# Shaping a small binder to a Chloroflexota URO-D domain protein

A protein surface that mixes oily side chains with polar and charged ones poses a double problem: a partner must cover the former without stranding the latter away from water. This site, on a uroporphyrinogen decarboxylase (URO-D) domain-containing protein from Chloroflexota, offered such a mixture to an 89-residue binder. All structures and outcomes here were computed, and however plausible, they remain untested by experiment.

Target sequence: MTTITADQFIPIELVFNPNWWYQTAGVSFDKSFYFDPEARIRNDVIMRRVLHKRFGEVGMGEPDPQPRPIIGSQHVAGGFVIPALLGSEIQFEKDAAPQPLPMKLSKEQIEVFEKPDFRTAWPMNELIEQMDALEAEWGYVVGGMNTDGLLNAAYHLYGQELFLDFYTAPERVRRLLDTIGELIVDVALYLRERTGECSISVNRMVERVDATMFFHANCSVQMISPKSYRDFHLAVEQKMAARIQPYGIHHCGDNLHRVAPIYAELPLTMVDVGWGSDVTAVRQSLPNVFLNLRLNPVRMLQATPQEIAADTENLLQAAGHLENVGICCINMDYGTPDENIFAMVEVVEKYRQKRR

Starting binder: SSLEEENEKRRNAVEAAFKAVEEGNKEALLKILKDADDDFIYFIYNYLKYFDKELFKKFLKILKDSGEYDDFLEEFEELDDSDFEIFDF

Predicted complex (target, then binder):
Amino acid sequence: MTTITADQFIPIELVFNPNWWYQTAGVSFDKSFYFDPEARIRNDVIMRRVLHKRFGEVGMGEPDPQPRPIIGSQHVAGGFVIPALLGSEIQFEKDAAPQPLPMKLSKEQIEVFEKPDFRTAWPMNELIEQMDALEAEWGYVVGGMNTDGLLNAAYHLYGQELFLDFYTAPERVRRLLDTIGELIVDVALYLRERTGECSISVNRMVERVDATMFFHANCSVQMISPKSYRDFHLAVEQKMAARIQPYGIHHCGDNLHRVAPIYAELPLTMVDVGWGSDVTAVRQSLPNVFLNLRLNPVRMLQATPQEIAADTENLLQAAGHLENVGICCINMDYGTPDENIFAMVEVVEKYRQKRR
Amino acid sequence: SSLEEENEKRRNAVEAAFKAVEEGNKEALLKILKDADDDFIYFIYNYLKYFDKELFKKFLKILKDSGEYDDFLEEFEELDDSDFEIFDF
């Protein structure tokens, strides 16, 4: 019966991509951003200041940001930690997210693939040493990390054969996903113990709902049938959810309504609702879950303020009651007009005022 | 083992379906779809959509020309993968 709500009526989340940060503030999501503690702490201050200067009236950033002992990032782009632990090489760029390189493991290698010990494997061994040093100096550590998702990580290991095997060798897929799922939860629980935060996926709306939430990235679920999801993927997430709560899902695909009835078999706290999903149908399947409704970042870049306002109005009307709803736009590129963002904000304020 | 035999049958069905689509062999494809389990057509649709655009076009044409799969095609017309960005995949 309990409806999941946030600390604000219809909270707003804005996430800008690495190119936006590079062009706007000279912040690169390169190797030093993640592994040089001085650079990471300095960039975190810059990012909080930039967000507040531009969007402080929306609730973004901080007016006088101070250095803090951060191990993650204000922006959690590039879920590379899990692929790297699994053996992927990572390519760092100045104006894009870090990219795990494909490993293209054979079927034989997948059959015998085993979970690494994250405490001794790169990059977690290096990051753990940094957490220890930060804790010794500051008395605490903060920050969350992107712990990726089952299919995304499996794709980096196995490639296109992964999606063929959902039909031709589904138990191979199930075993691989079980191994990856165990690793993801091991790392997420460790991060939560050390920082008080967990997985942030691609946005920070979780902090409005429950900052300790684990947030699993299910973007690639759009690429498999709902039956394959139910038969071979769902049980892995049920095992994960049994180990870590609260449990949330980042669903960036436009097919959420087709799997939402299956997601209802998970103990979900929150779900990101990808642009193009049938929000009315999603709400019917998930009546008590916090829905983070995503606007389209390409439209945010290219449409008129009037079109963005209409998009926002349509999402909020489709959601029905709004006690457990947020609005976001994620992955916005350089050149996104501020007036389009504020057009969305004005619609949300209209609904906030009506409630008052 | 029985599992290995089942997986081989599924692999053979997939290979036969891809060959039929490649050759434009409507009769062969429709027979394969009718003989397979209900999930097979969803699997072929998604796999071709994301991994072989040219074969996907041929597949859709065969299904549309048959007139037997209009309900299936209508179900998937609203899907759009525009949200597959580097941060989400």
């Amino acid at each position: 019966m309990t409806t999941i709500t946030a600390d604000q009526f219809i909270p707003i989340e804005l996430v800008f991509n690495p190119n936006w940060w590079y062009q706007t503030a000279g912040v690169s999501f390169d190797k030093s951003f993640y592994f040089d503690p001085e650079a990471r702490i300095r960039n975190d201050v810059i990012m909080r200041r930039v967000l507040h200067k531009r969007f402080g009236e929306v609730g973004m950033g901080e007016p006088d940001p101070q250095p803090r002992p951060i191990i993650g990032s204000q922006h959690v782009a590039g879920g590379f930690v899990i692929p790297a632990l699994l053996g992927s090489e990572i390519q760092f760029e100045k104006d894009a997210a870090p990219q795990p390189l494909p490993m293209k493991l054979s079927k034989e290698q997948i059959e015998v693939f085993e979970k690494p010990d994250f405490r001794t494997a790169w990059p977690m061994n290096e990051l753990i040493e940094q957490m220890d040093a930060l804790e010794a100096e500051w008395g605490y550590v903060v920050g969350g990390m992107n712990t990726d998702g089952l299919l995304n990580a499996a794709y980096h290991l196995y490639g296109q054969e992964l999606f063929l095997d959902f039909y031709t060798a589904p138990e191979r897929v199930r075993r691989l996903l079980d191994t990856i799922g165990e690793l993801i939860v091991d790392v997420a629980l460790y991060l939560r113990e050390r920082t008080g935060e967990c997985s942030i996926s691609v946005n920070r709306m979780v902090e409005r709902v429950d900052a300790t939430m684990f947030f699993h990235a299910n973007c690639s679920v759009q690429m498999i049938s709902p039956k394959s999801y139910r038969d071979f993927h769902l049980a892995v997430e049920q095992k994960m959810a049994a180990r870590i709560q609260p449990y949330g899902i980042h669903h960036c695909g436009d097919n959420l309504h087709r799997v939402a009835p299956i997601y209802a078999e998970l103990p979900l706290t929150m779900v990101d609702v990808g642009w193009g999903s049938d929000v009315t149908a999603v709400r019917q399947s998930l009546p008590n879950v916090f829905l983070n409704l995503r606007l389209n970042p390409v439209r945010m870049l290219q449409a008129t303020p009037q079109e963005i306002a209409a998009d926002t109005e349509n999402l909020l009307q489709a959601a029905g009651h709004l006690e457990n709803v947020g609005i976001c736009c994620i992955n916005m590129d350089y050149g996104t007009p501020d007036e389009n963002i504020f057009a969305m904000v004005e619609v949300v304020e209209k609904y906030r005022q009506k409630r008052r | 083992s029985s599992l290995e035999e089942e997986n081989e049958k599924r692999r053979n069905a997939v290979e036969a379906a891809f060959k039929a689509v490649e050759e434009g062999n409507k009769e062969a494809l429709l027979k394969i779809l009718k003989d397979a389990d209900d999930d097979f057509i969803y699997f072929i649709y998604n796999y071709l959509k994301y991994f072989d655009k040219e074969l996907f076009k041929k597949f859709l044409k065969i299904l549309k020309d048959s007139g037997e799969y209009d309900d299936f095609l209508e179900e998937f017309e609203e899907l759009d993968d525009s949200d597959f960005e580097i941060f989400d995949f």

Each mutant was compared with the parent sequence, meaning the best design up to that point. Residues numbered above 100 belong to the target, and the rest to the binder unless stated otherwise.

## The third helix and its neighbours

The first mutant had serine in place of Asp39, aspartate in place of Phe43, histidine in place of Glu78 and tyrosine in place of Phe84. Asp39 had hydrogen-bonded to Ser225, and Phe43 had rested on Leu164 and Tyr167; the other two contributed little contact. Engagement with the target was predicted to fade. Asp43 bonded to Ser225 and Ser228, and Tyr84 reached Cys252, but these gains apparently did not repay losses that included the nonpolar packing at 43.

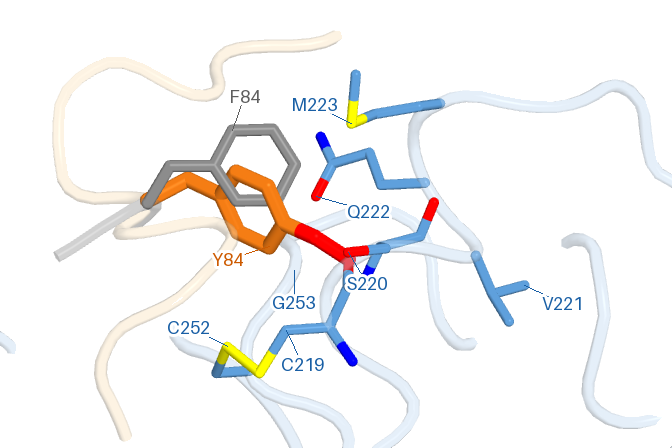
Tyrosine in place of Phe84 near Gln222, Cys252 and Gly253, with the old side chain gray, the new one orange and target residues blue. These views use one predicted model apiece and draw its polar contacts as dashes; the text counts only contacts that most of the models share.

Next came serine in place of Tyr50 and glutamine in place of Phe51. Both rings had lain against Met223, with Tyr50 also bonding to Gln222 and Phe51 touching Gln160 and Phe163. The computed effect was strongly unfavorable. Ser50 kept only Met223 and Gln51 only Gln160, suggesting that these polar side chains left an oily patch poorly covered.

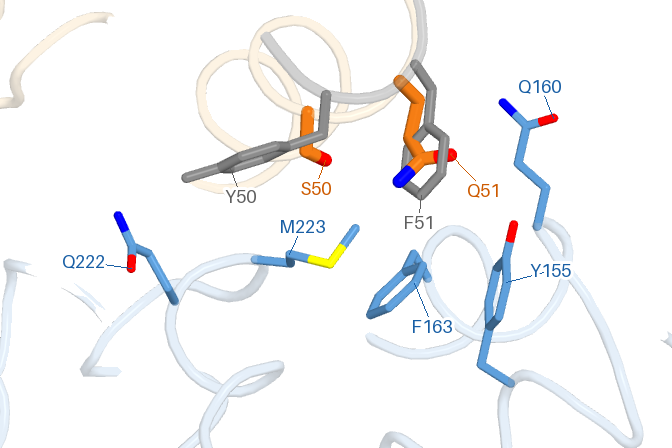
Serine in place of Tyr50 and glutamine in place of Phe51, beside Gln160, Phe163, Gln222 and Met223.

Another mutant combined glutamine in place of Asn7, glutamate in place of Arg10, methionine in place of Phe51 and serine in place of Asp88. The originals had met Thr168, Tyr167, the Phe163 patch and Arg294, respectively. Predicted binding fell sharply. No reliable bound arrangement emerged, so contacts could not explain the loss.

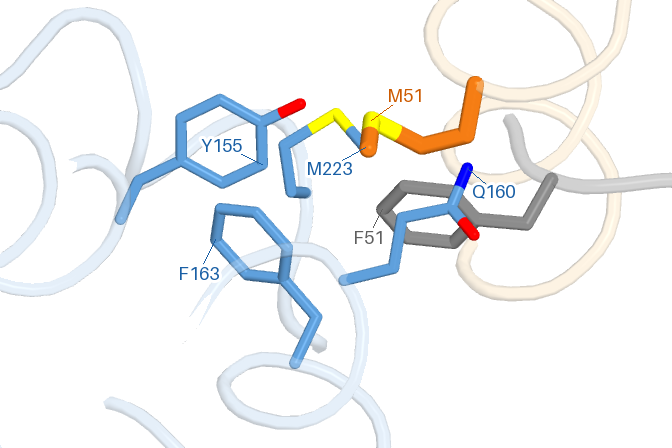
Methionine in place of Phe51, with Tyr155, Gln160, Phe163 and Met223.

Glutamate in place of Asp39 and histidine in place of Phe40 were tried with asparagine in place of Tyr50 and aspartate in place of Leu79. Phe40 had touched Tyr167, and Leu79 had lain against Asp254, Asn255 and Arg258. The likely result was a loss in affinity. Glu39 preserved the Ser225 bond and His40 added one to Tyr167, but Asn50 missed Gln222 and Asp79 found no lasting partner. Either loss could have been responsible.

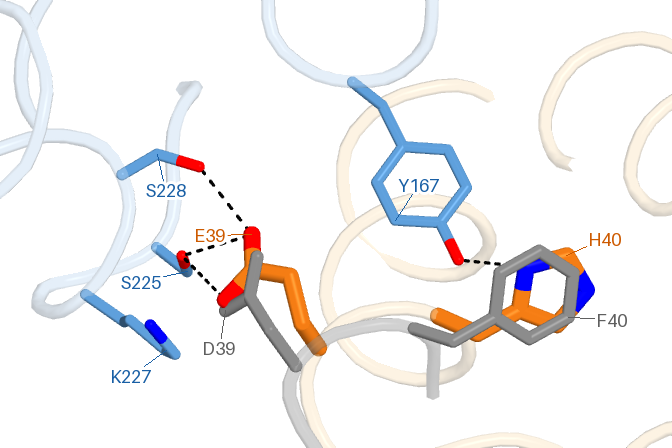
Glutamate in place of Asp39 and histidine in place of Phe40, near Tyr167, Ser225 and Lys227.

The next mutant carried leucine in place of Val14, alanine in place of Phe43, arginine in place of Phe51 and alanine in place of Glu85. Val14 had touched Tyr167, both phenylalanines had covered nonpolar surface, and Glu85 had grazed Val298. Here the changes lowered modelled binding. The binder shifted, and although Leu14 gained Leu164 and Thr168, Ala43 lost Leu164 and Arg51 lost Phe163 and Met223. Removing two rings probably outweighed the larger leucine.

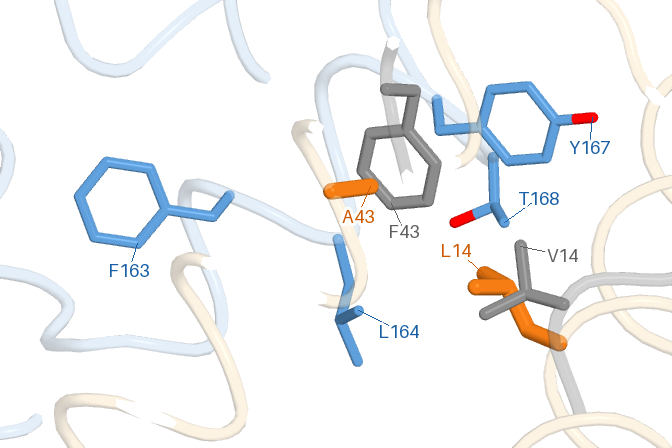
Leucine in place of Val14 and alanine in place of Phe43, beside Phe163, Leu164, Tyr167 and Thr168.

Glutamine in place of Asn46, which had touched Met223, accompanied asparagine in place of Asp81, which had skimmed Gln222 and Asp254. The prediction for binding was flat. Gln46 bonded to the backbone of Gln222, while Asp88 lost its salt bridge to Arg294. The two may have offset each other, or neither mattered much.

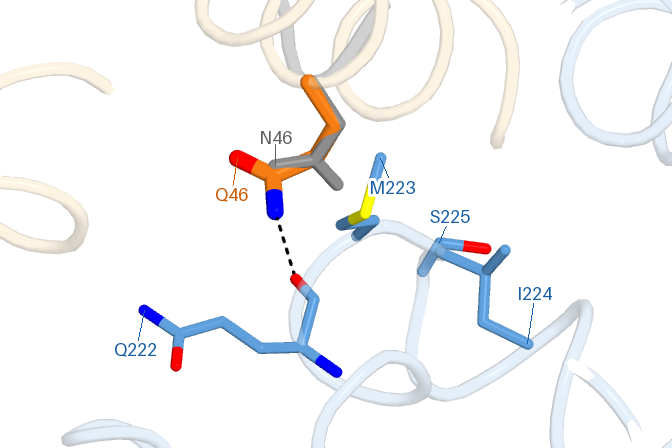
Glutamine in place of Asn46, along target residues Gln222 to Ser225.

Valine in place of Phe40 and valine in place of Tyr50 altered the residues facing Tyr167 and the Gln222–Met223 pair. Engagement was expected to weaken greatly. Val40 no longer held Tyr167, and Val50 retained only Met223. Nonpolar character alone seemed insufficient without a ring's reach.

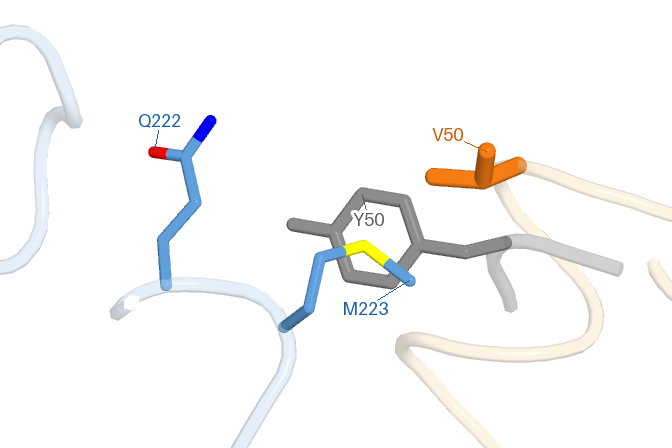
Valine in place of Tyr50, opposite Gln222 and Met223.

A further mutant had phenylalanine in place of Tyr47, lysine in place of Tyr50, threonine in place of Asp80 and leucine in place of Phe87. The tyrosines had bonded to Gln160 and Gln222, Asp80 had sat beside the like-charged Asp254, and Phe87 had lacked a steady partner. The modelled effect was unfavorable. Both tyrosine bonds vanished, as did the contact between position 47 and Phe163, probably outweighing any relief of repulsion by Thr80.

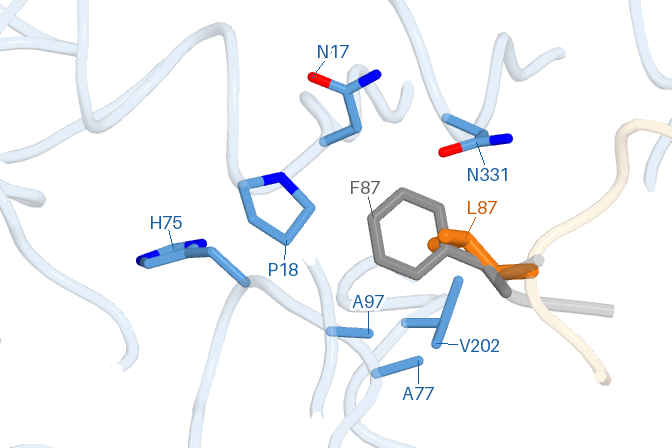
Leucine in place of Phe87, with the target's His75, Ala77, Val202 and Asn331.

Tyrosine in place of Arg10, methionine in place of Phe43, tyrosine in place of Phe51 and arginine in place of Ser82 followed. Arg10 and Phe43 had flanked Tyr167, Phe51 had covered Phe163 and Met223, and Ser82 had been free of the target. Relative to the parent sequence, predicted binding was much reduced. Arg82 bonded to the backbone of Cys252 and Trp275, but the binder moved, Tyr51 kept only Gln160, and Tyr47 and Tyr50 lost their hydrogen bonds. Even an added hydroxyl at 51 may have been hard to accommodate.

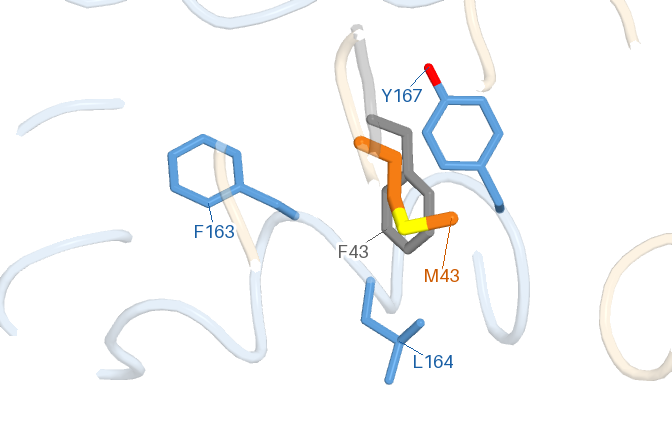
Methionine in place of Phe43 near Phe163, Leu164 and Tyr167, with the parent overlaid on the new pose.

Glutamate in place of Asp39 was then paired with phenylalanine in place of Asn46, at positions that had engaged Ser225 and Lys227, and Met223, respectively. The probable outcome was a gain in affinity. Phe46 spread from Met223 across Ile224, Ser225 and Pro226, whereas Glu39 kept Lys227 but lacked the Ser225 bond. The broader packing was the likelier cause, though it was not tested alone. Both changes entered the parent sequence.

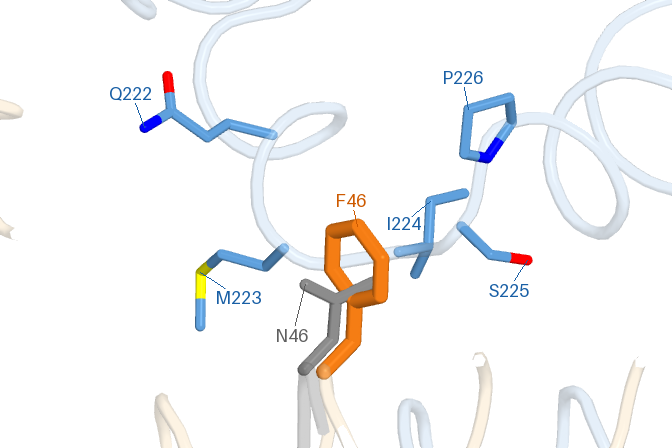
Phenylalanine in place of Asn46, along target residues Gln222 to Pro226.

## The Arg258 edge and the Tyr167 face

Threonine in place of Asp37, which had brushed Tyr167, came with arginine in place of Glu75, which had held Arg258 through a salt bridge and a backbone hydrogen bond. Here computed binding dropped steeply. Neither new residue kept a stable contact, and Phe46 slipped off Ile224. Charge reversal opposite Arg258 plausibly turned attraction into repulsion.

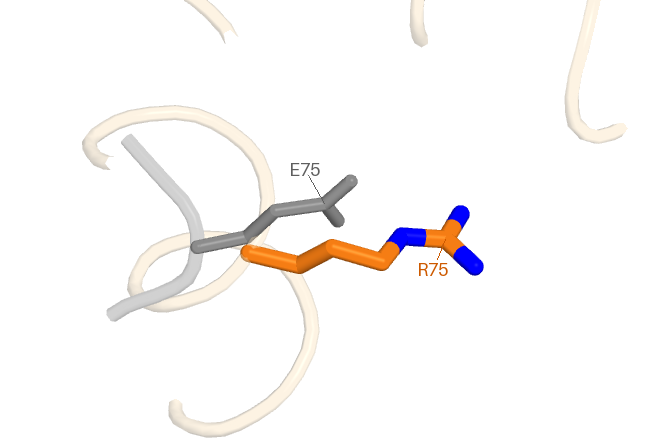
Arginine in place of Glu75, with the parent overlaid on the new pose.

The next changes were valine in place of Leu3, isoleucine in place of Val14, alanine in place of Glu75 and arginine in place of Phe89. The old residues had met Glu171, Tyr167, Arg258 and, marginally, Asn152. Predicted binding was down. Ile14 added Leu164 and Arg89 reached Cys219, but Val3 lost Glu171 and Ala75 kept only its backbone bond. This again suggested that an acid near Arg258 was useful.

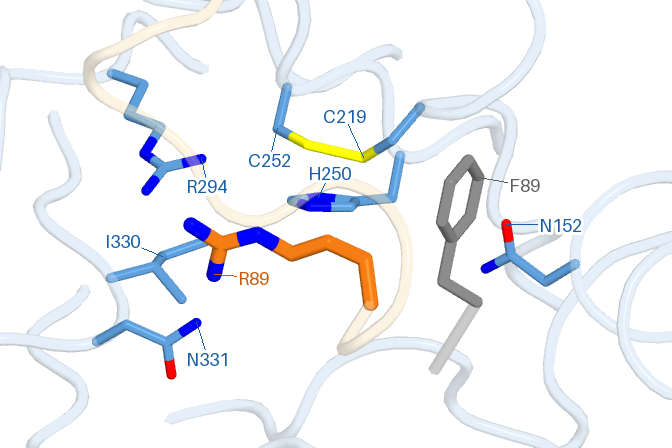
Arginine in place of Phe89 near Asn152, Cys219 and Arg294, with the parent overlaid on the new pose.

Another mutant brought methionine in place of Ala36, histidine in place of Phe40, isoleucine in place of Phe43 and aspartate in place of Leu79. Ala36 had made no lasting contact, both phenylalanines had touched Tyr167, and Leu79 now only grazed Asp254. Engagement was predicted to intensify. Met36, His40 and Ile43 gathered around Tyr167, Ile43 also reached Phe166, and Asp79 formed a salt bridge with Arg258. His40 and Asp79 had earlier appeared in a mutant with weaker predicted binding, so their value probably depended on context, perhaps on keeping Tyr50. All four changes joined the parent sequence.

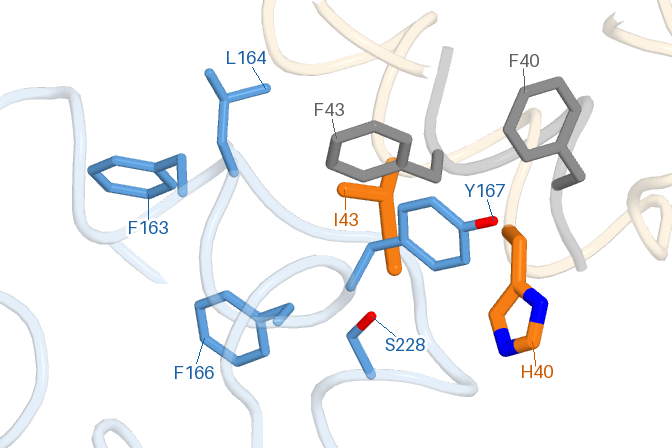
Histidine in place of Phe40 and isoleucine in place of Phe43, near Leu164, Phe166 and Tyr167.

## The first helix and the wider rim

Arginine in place of Lys9 and lysine in place of Ala13 changed two positions without steady target contacts. The computed effect was neutral. Lys13 only skimmed Tyr167, and Arg11 lost its links to Asp165 and Thr168 at no evident cost, suggesting that these were dispensable.

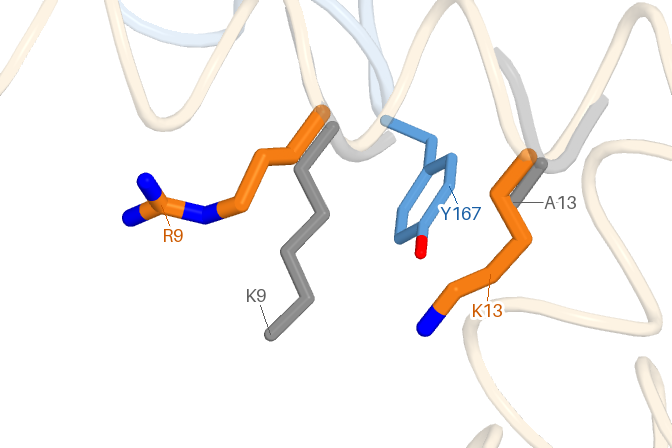
Arginine in place of Lys9 and lysine in place of Ala13, shown with Tyr167.

Tyrosine in place of Phe46, lysine in place of Phe51, tyrosine in place of Phe84 and asparagine in place of Asp88 came together. All three phenylalanines had touched Met223, while Asp88 had engaged His250, Cys252, Arg294 and Asn331. The changes greatly reduced predicted binding. Tyr46 bonded to the Gln222 backbone but left Ile224 and Ser225, Lys51 and Tyr84 made only glancing contacts, and Asn88 detached. Weakened packing around Met223 and the loss of Asp88's network probably both contributed.

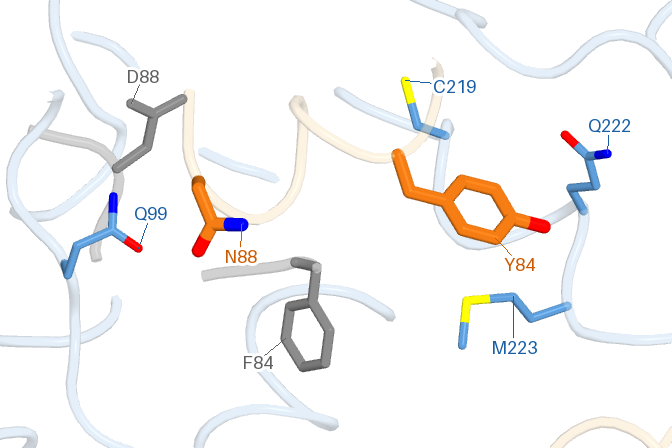
Tyrosine in place of Phe84 and asparagine in place of Asp88, with the target's Gln99, Cys219, Gln222 and Met223 and the parent overlaid on the new pose.

Lysine in place of Ala13 was also combined with threonine in place of Ile32; neither original had held the target. There was probably no real difference in affinity. Lys13 again grazed Tyr167 and Thr32 stayed clear, as befitted peripheral positions, so the parent sequence was retained.

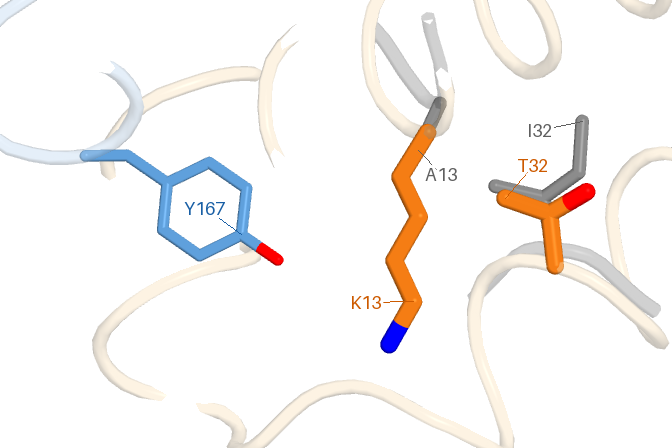
Lysine in place of Ala13 and threonine in place of Ile32, shown with Tyr167.

## The assembled interface

The best design carried Met36, Glu39, His40, Ile43, Phe46 and Asp79. Its predicted binding was far better than the starting binder's, and its interface was modelled with confidence.

Final binder: SSLEEENEKRRNAVEAAFKAVEEGNKEALLKILKDMDDEHIYIIYFYLKYFDKELFKKFLKILKDSGEYDDFLEEFEEDDDSDFEIFDF

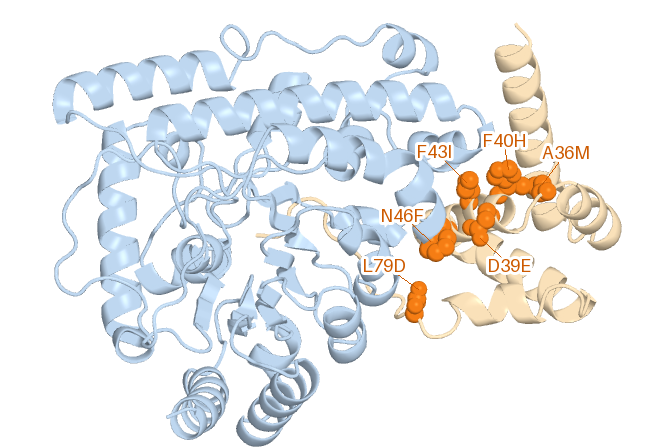
The final complex, with the target pale blue, the binder pale orange and side chains differing from the start as orange spheres.

The predictions favored a core built on the binder's third helix: phenylalanine at 51 against Phe163 and Met223, phenylalanine at 46 along Met223 to Ser225, tyrosine at 47 bonding to Gln160, and tyrosine at 50 on Met223. Around Tyr167 they favored a ring at 40 and substantial nonpolar side chains at 36 and 43, supported by Arg10 and Val14. Acids at 75 and 79 suited Arg258, while Asp88 complemented Arg294, although that bridge came and went.

They disfavored replacing Tyr50 or Phe51, putting a small or charged residue at 43, and setting a positive charge opposite Arg258. Because changes always came in groups, these preferences were inferences, but new hydrogen bonds repeatedly failed to rescue predicted binding when the core packing was lost.